A binder for this Fur family transcriptional regulator from Chitinophaga faces a mixed chemical problem. The site offers a strand whose backbone can accept and donate hydrogen bonds, with hydrophobic and positively charged side chains close together along it. The structures and outcomes here all come from computation, not from affinity measurements.

Target: MARNKNTTLAEMLLSEGGLKVTPTRKAILEIILRNGYSMTNKEINCSLKNKMSRSIIYRTLQLFVERRVLCISPLCGRSLQYCIALHNSSILHFQCEKCRTITVSDAGVLIPNTIQDGNIVRQVFYRVKGLCQNCC

Starting binder: NRRKRYRFRFRFELDRPGGPPLDFEIDIVIEIDAPEGGVDVDALADFIMEFIADPLEQFGADSEAQMERIRRRVRRRVREVL

Here is the predicted structure of the unmutated complex.
Amino acid sequence: MARNKNTTLAEMLLSEGGLKVTPTRKAILEIILRNGYSMTNKEINCSLKNKMSRSIIYRTLQLFVERRVLCISPLCGRSLQYCIALHNSSILHFQCEKCRTITVSDAGVLIPNTIQDGNIVRQVFYRVKGLCQNCC
Amino acid sequence: NRRKRYRFRFRFELDRPGGPPLDFEIDIVIEIDAPEGGVDVDALADFIMEFIADPLEQFGADSEAQMERIRRRVRRRVREVL
Repeated sequence: MARNKNTTLAEMLLSEGGLKVTPTRKAILEIILRNGYSMTNKEINCSLKNKMSRSIIYRTLQLFVERRVLCISPLCGRSLQYCIALHNSSILHFQCEKCRTITVSDAGVLIPNTIQDGNIVRQVFYRVKGLCQNCC
Repeated sequence: NRRKRYRFRFRFELDRPGGPPLDFEIDIVIEIDAPEGGVDVDALADFIMEFIADPLEQFGADSEAQMERIRRRVRRRVREVL
């Protein structure tokens, strides 16, 4: 059931970006959608290493950012974090200050896509830093 | 309409009944298509509070007085940024 929902959403995102639906493009988007709408370049490559080359992955991610299917999070420093570019969802990251592990919340916070008085929210990135259970 | 990007960083120290105080940081970037008049301070502060209320309540900031102090701090920071 979740796979069908993510397949449909991936196709919608490609269409909104003006991109032809292909198996390669769907596979990349479906992995990101399944993993909380946000993944690093390393995580994406690890998940798809047996299905497509790193070169194909890189070029596809670059195209997705150009076409606003994905955006790059400004909150992750040196690591490229690719996020689904949805108007009405936030992306919560938790980063442990000691071990530096980043996790993404399953229960992403839904947001209104407008602020009162007609402003349109295009994207929210947010991150909570603290100590994980293993480090506190 | 102009595309604006706002970044807010908040550091909170919250007492927990069953453990040591939590010290954590919330770092938020919001991208908005805003009208020519800009973004209203109160509206943006309220919007930010919608994101951070659940984590704050989860980590022990559940009194109305504490949440109101946090709201005023968020509003002040939004005014400084805008």

Each variant mutates the parent, the best binder so far, and is compared with it.

## Variant 1

Q: Binder R3 lies against target R122 and near R68, both of like charge. I32, in the binder's second strand, contacts target I115 and N119. Does changing R to A at position 3 and I to S at position 32 disrupt association?

A: No, predicted association is about the same, so the parent stays. A3 only grazes R122, while S32 hydrogen-bonds to target N119 and the I120 backbone and touches V121. Reduced repulsion and new polar bonds may offset lost hydrophobic contact.

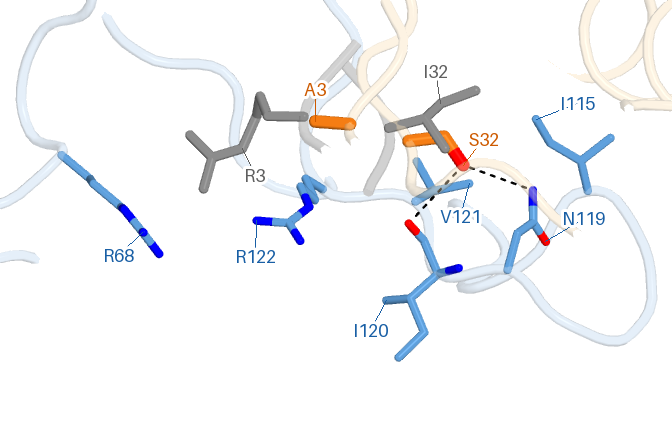
R to A at 3 and I to S at 32, with old side chains gray, new ones orange, and target residues including R68, N119 and R122 blue. Dashes in these pictures mark polar contacts in a single prediction; the text counts only contacts that most of the models share.

## Variant 2

Q: Binder D33 forms a salt bridge with target R122 and pairs backbones with I120; loop residue D40 has no steady partner. Should I expect D to N at both positions to boost binding?

A: No, expect essentially no change, and the parent stays. N33 trades those contacts for a backbone hydrogen bond to target N119, and N40 remains free. The salt bridge seems dispensable in this pairing.

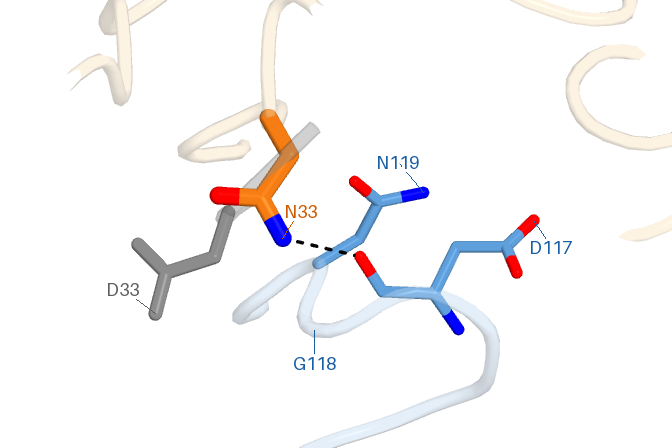
D to N at 33 near target D117, G118 and N119, with the old binder laid onto the new pose.

## Variant 3

Q: In the binder's second strand, D27 touches target L75 and holds R127 by backbone bonding and a salt bridge. I28 contacts target V124 and Y126. Does D to E at position 27 with I to V at position 28 improve binding?

A: Yes, by prediction, and both mutations carry forward. E27 keeps the same partners, while V28 retains Y126 alone. Glutamate's extra reach may suit R127, but this pair cannot assign credit.

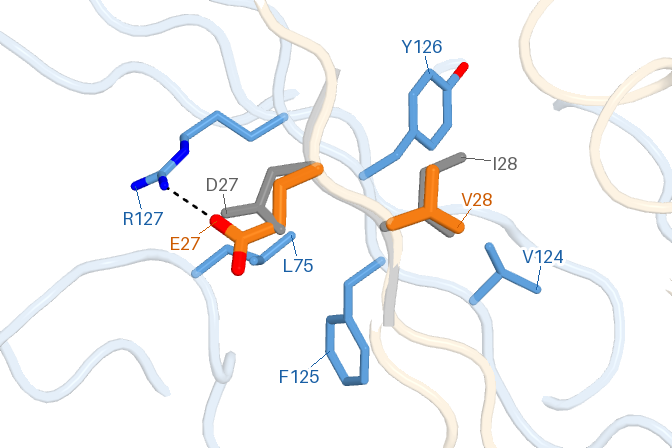
D to E at 27 and I to V at 28 beside target L75, V124, Y126 and R127.

## Variant 4

Q: Binder V29 nestles against target P74, L75 and F125, pairing backbones with F125. Before I order V to M at position 29, does it hurt binding?

A: Yes, predicted binding suffers, so the parent stays. M29 keeps the backbone bond but nestles only against P74. Compact, beta-branched valine probably suits this strand position better than a long, flexible chain.

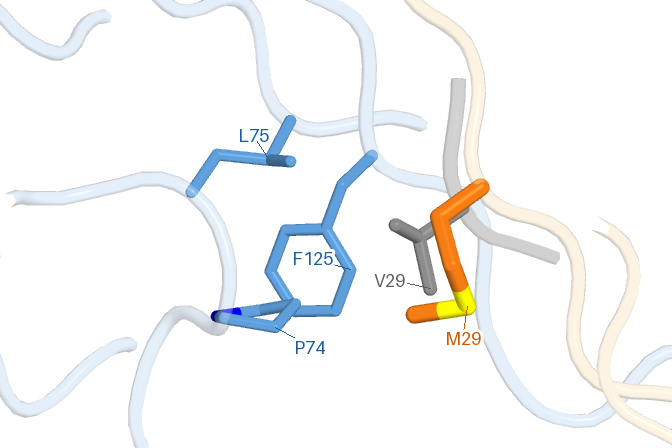
V to M at 29 beside target P74, L75 and F125.

## Variant 5

Q: Binder loop residue V39 contacts target N119, and L44, in the first helix, brushes target I115. Should V to M at position 39 with L to E at position 44 go into affinity maturation?

A: Optional; modelled binding seems unaffected, and the parent stays. M39 skims target Q116 and N119, and E44 finds no steady partner. Probably little contact is at stake.

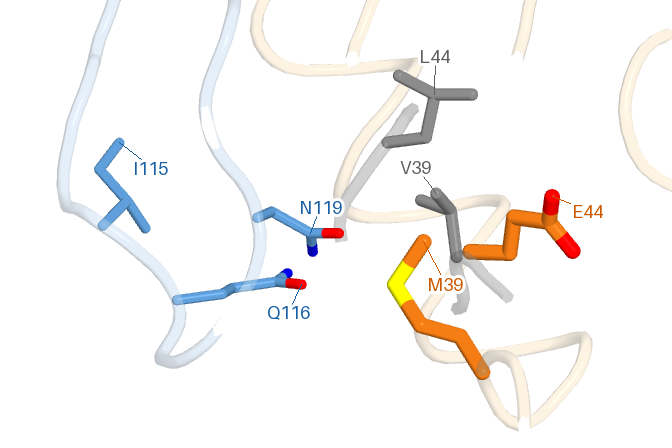
V to M at 39 and L to E at 44 near target I115, Q116 and N119.

## Variant 6

Q: Binder loop residue D40 just reaches target Q116. Does D to S at position 40 disrupt association?

A: No, predicted association is promoted, and S40 carries forward. Serine makes no steady target contact. Elsewhere, binder R5 gains target P74 and binder V28 loses Y126, but the contacts do not clearly explain the gain.

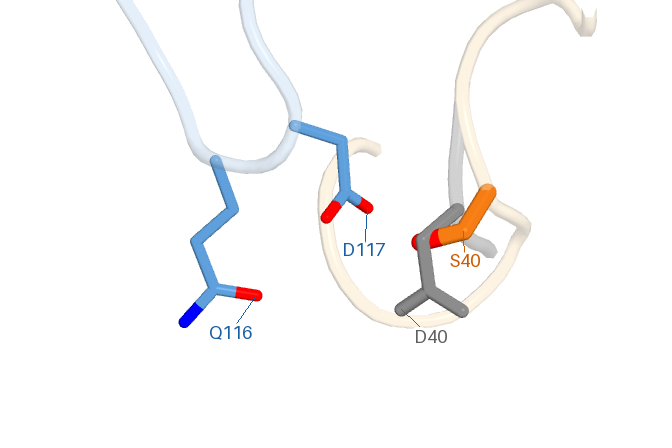
D to S at 40 near target Q116 and D117.

## Variant 7

Q: Binder E27 touches target L75 and makes backbone and salt-bridge contacts with R127. Should I expect E to D at position 27 to boost binding?

A: No, expect a steep decline; the parent stays. D27 still bonds to R127 but loses L75, and binder R7 now sits near the like-charged R127. Because the charge at 27 is unchanged, side-chain length probably matters.

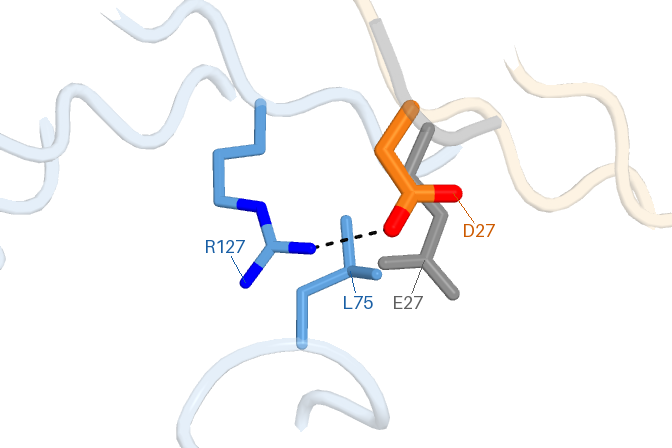
E to D at 27 beside target L75 and R127.

## Variant 8

Q: R7, in the binder's first strand, hydrogen-bonds to the target P74 backbone, and binder V29 contacts P74, L75 and F125. Does R to Y at position 7 with V to A at position 29 improve binding?

A: No, it makes predicted binding far worse, and the parent stays. Y7 rests against P74 without the hydrogen bond. A29 keeps P74, L75 and its backbone pairing but no longer nestles against F125. Either loss could be responsible.

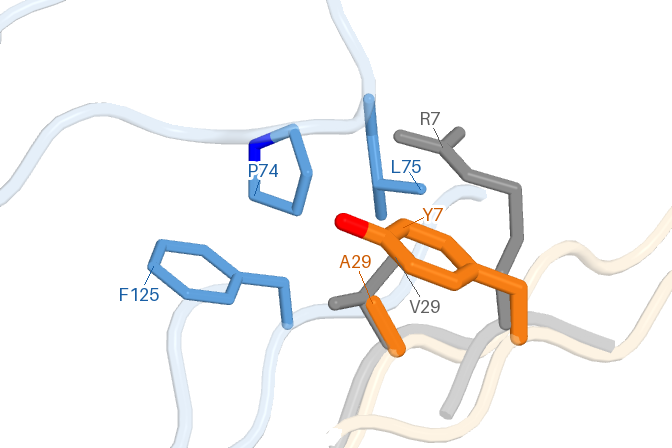
R to Y at 7 and V to A at 29 beside target P74, L75 and F125.

## Variant 9

Q: Binder E31 pairs backbones with target R122 and Q123, and F51, in the first helix, contacts target I111 and V124. Before I order E to D at position 31 with F to L at position 51, do they hurt binding?

A: No, they are predicted to help, and both carry forward. D31 and L51 keep the same partners, so the contacts leave the gain unexplained.

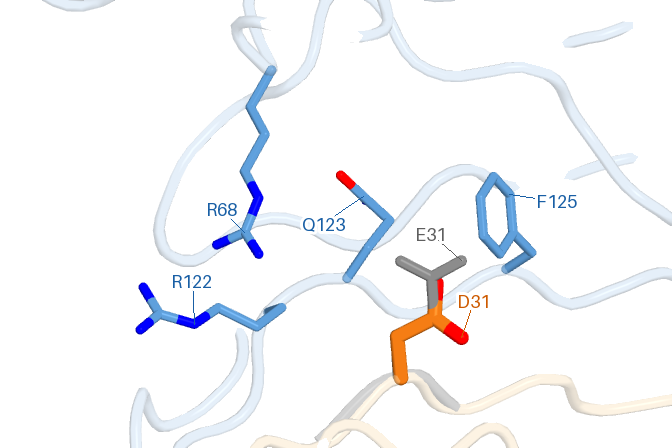
E to D at 31 near target R68, R122, Q123 and F125.

## Variant 10

Q: Binder V28 lightly touches target F125 and Y126, and binder V39 contacts N119. Should V to M at position 28 with V to I at position 39 go into affinity maturation?

A: No; they seem to undermine modelled binding severely, so the parent stays. M28 presses against Y126 and I39 adds target I115, yet binder E25 loses its salt bridge to target K129 and binder I26 loses Y126. Added bulk may unsettle the strand pairing.

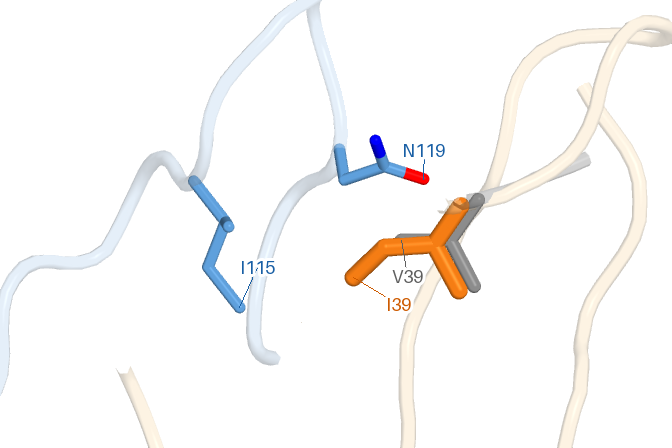
V to I at 39 beside target I115 and N119.

## Variant 11

Q: In the binder's loop, P35 lies against target G118 and N119, and V39 against N119. Does P to G at position 35 with V to Q at position 39 disrupt association?

A: No, computed association is promoted, and both carry forward. G35 makes backbone hydrogen bonds to G118 and N119, while Q39 and the binder's G38 backbone bond to target Q116 and N119. Glycine offers flexibility and a backbone NH that proline lacks, and glutamine adds an amide, so together they plausibly suit this polar patch.

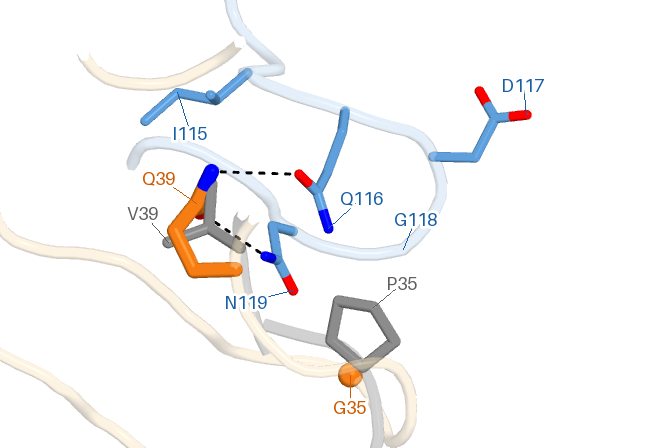
P to G at 35 and V to Q at 39 beside target Q116, G118 and N119.

## Variant 12

Q: Binder E27 engages target L75 and R127; binder D31 pairs backbones with R122 and Q123 and leans against Q123. Should I expect E to D at position 27 with D to E at position 31 to boost binding?

A: No, expect a large decline; the parent stays. D27 keeps its partners, including L75, and E31 keeps only the backbone bonds. Binder I26 loses target Y126, and binder D33 loses a salt bridge to target R68. Shortening 27 is a likely culprit, as in variant 7, though losing L75 cannot explain both results.

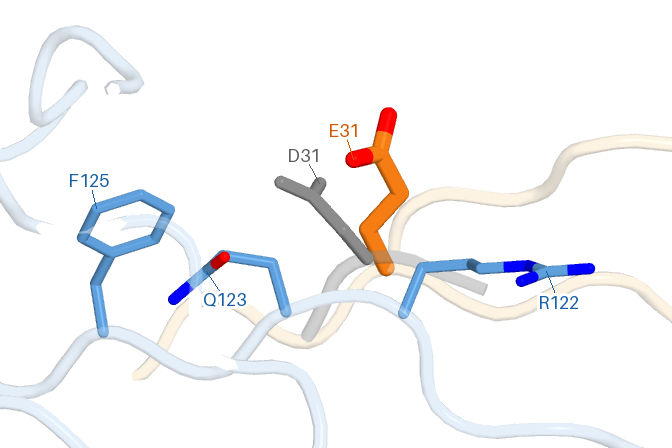
D to E at 31 beside target R122, Q123 and F125.

## Variant 13

Q: Binder E25 holds target K129 by backbone bonding and a salt bridge, and F59, in the first helix, contacts target V128. Does E to Y at position 25 with F to W at position 59 improve binding?

A: No, it makes predicted binding worse, and the parent stays. Y25 merely lies against K129, and W59 has no steady partner. Losing either the polar anchor or the hydrophobic contact could explain this.

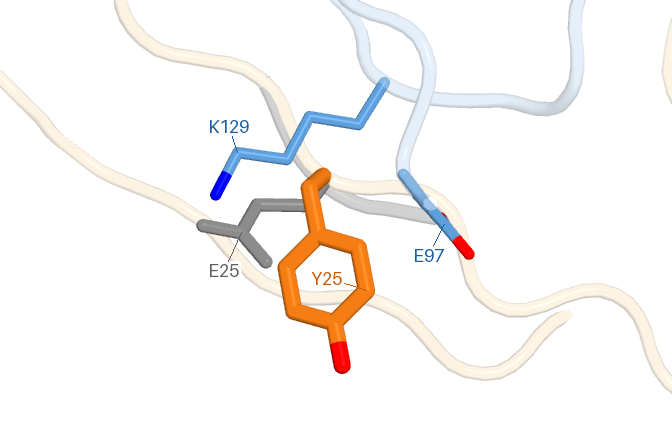
E to Y at 25 near target E97 and K129.

## Variant 14

Q: Binder E27 engages target L75 and R127, while binder L44 brushes I115. Before I order E to A at position 27 with L to R at position 44, do they hurt binding?

A: Yes, predicted binding suffers greatly, so the parent stays. The binder takes a different pose: A27 contacts target P74 and L75 and pairs with F125, while R44 hydrogen-bonds to target N119. Losing the salt bridge may let the strand slip, although R44 could also drive the shift.

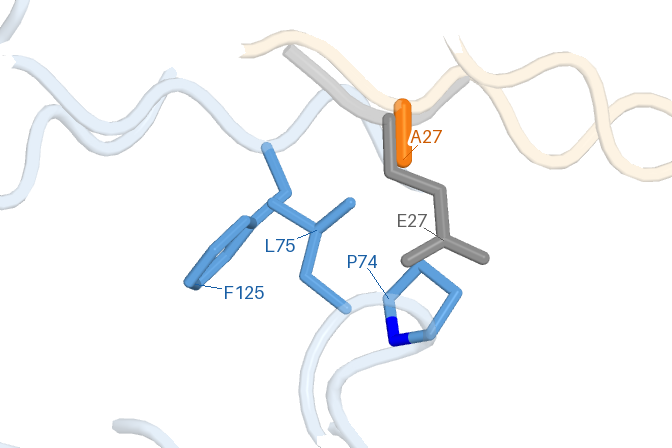
E to A at 27 beside target P74, L75 and F125, with the old binder laid onto the new pose.

## Variant 15

Q: Binder I26 contacts target Y126 and V128, and binder V29 contacts P74, L75 and F125. Should I to M at position 26 with V to L at position 29 go into affinity maturation?

A: No; modelled binding falls sharply, and the parent stays. M26 loses Y126, while L29 keeps valine's partners. Both mutations remove beta branching, which may weaken the strand.

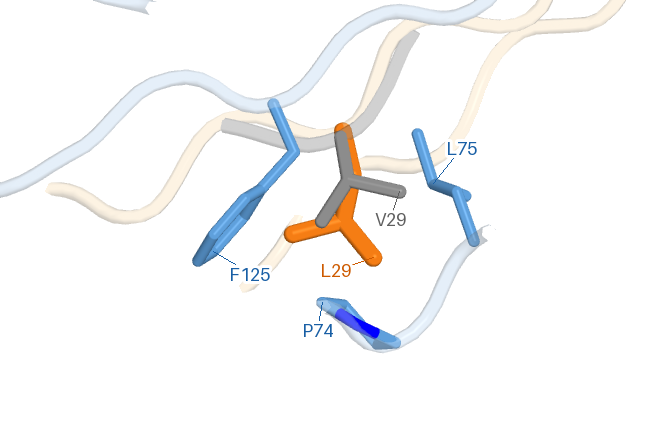
V to L at 29 beside target P74, L75 and F125.

## Variant 16

Q: Binder strand residue A34 skims target G118 and N119, and F47, in the first helix, contacts target P112, I115, V121 and V124. Does A to V at position 34 with F to I at position 47 disrupt association?

A: No, predicted association is promoted, and both carry forward. V34 grazes N119, and I47 settles against target I111 and V124. The binder's loop loses its hydrogen bonds to target Q116, so the contacts offer no clear reason for the gain.

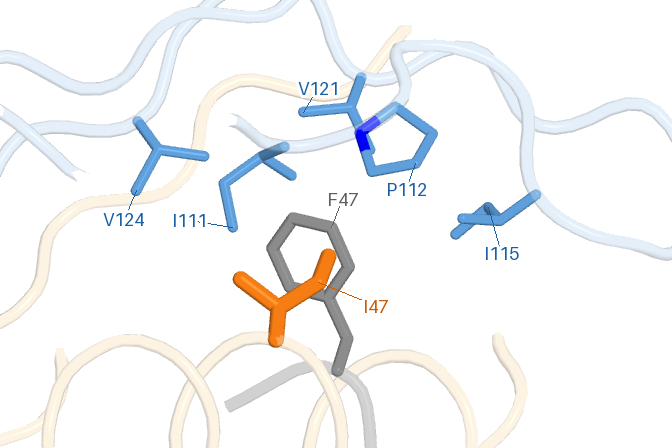
F to I at 47 among target I111, P112, I115, V121 and V124.

## What the target wants

Variant 16 is the best overall, predicted to bind far better than the starting binder, with a confidently modelled interface.

Final binder: NRRKRYRFRFRFELDRPGGPPLDFEIEVVIDIDVGEGGQSVDALADIIMELIADPLEQFGADSEAQMERIRRRVRRRVREVL

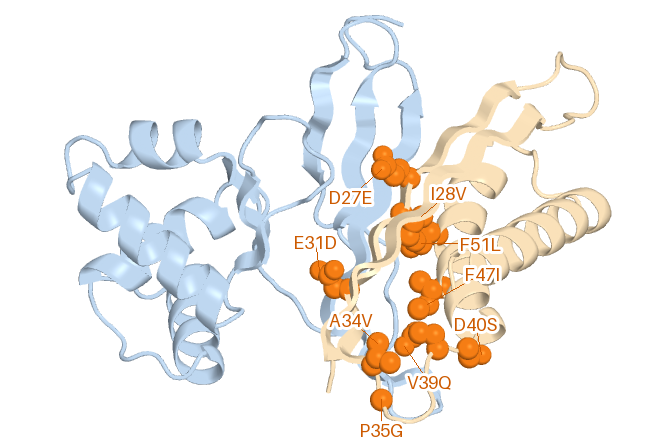
The final complex, with the target pale blue, the binder pale orange, and side chains that differ from the start as orange spheres.

The predictions favor a binder strand paired along target I120 to R127, with acids facing the basic residues: binder E25 to K129, E27 to R127, and D33 to R68 and R122. Glutamate at 27 has the clearest support, while the charge at 33 looks more negotiable. Between the acids, they favor beta-branched hydrophobic residues, notably binder V29 against target P74, L75 and F125, and probably I26 against Y126 and V128.

In the binder's helix, aliphatic I47 and L51 cover the target's patch around I111 and V124. In its loop, G35 and Q39 hydrogen-bond to target N119. These choices, like V28, D31 and V34, arrived in pairs, whereas S40 helps the prediction on its own.

The predictions argue against shortening binder E27 or putting methionine at 29. More tentatively, they disfavor other replacements for V29, methionine at 26 or 28, and giving up the acid at 25.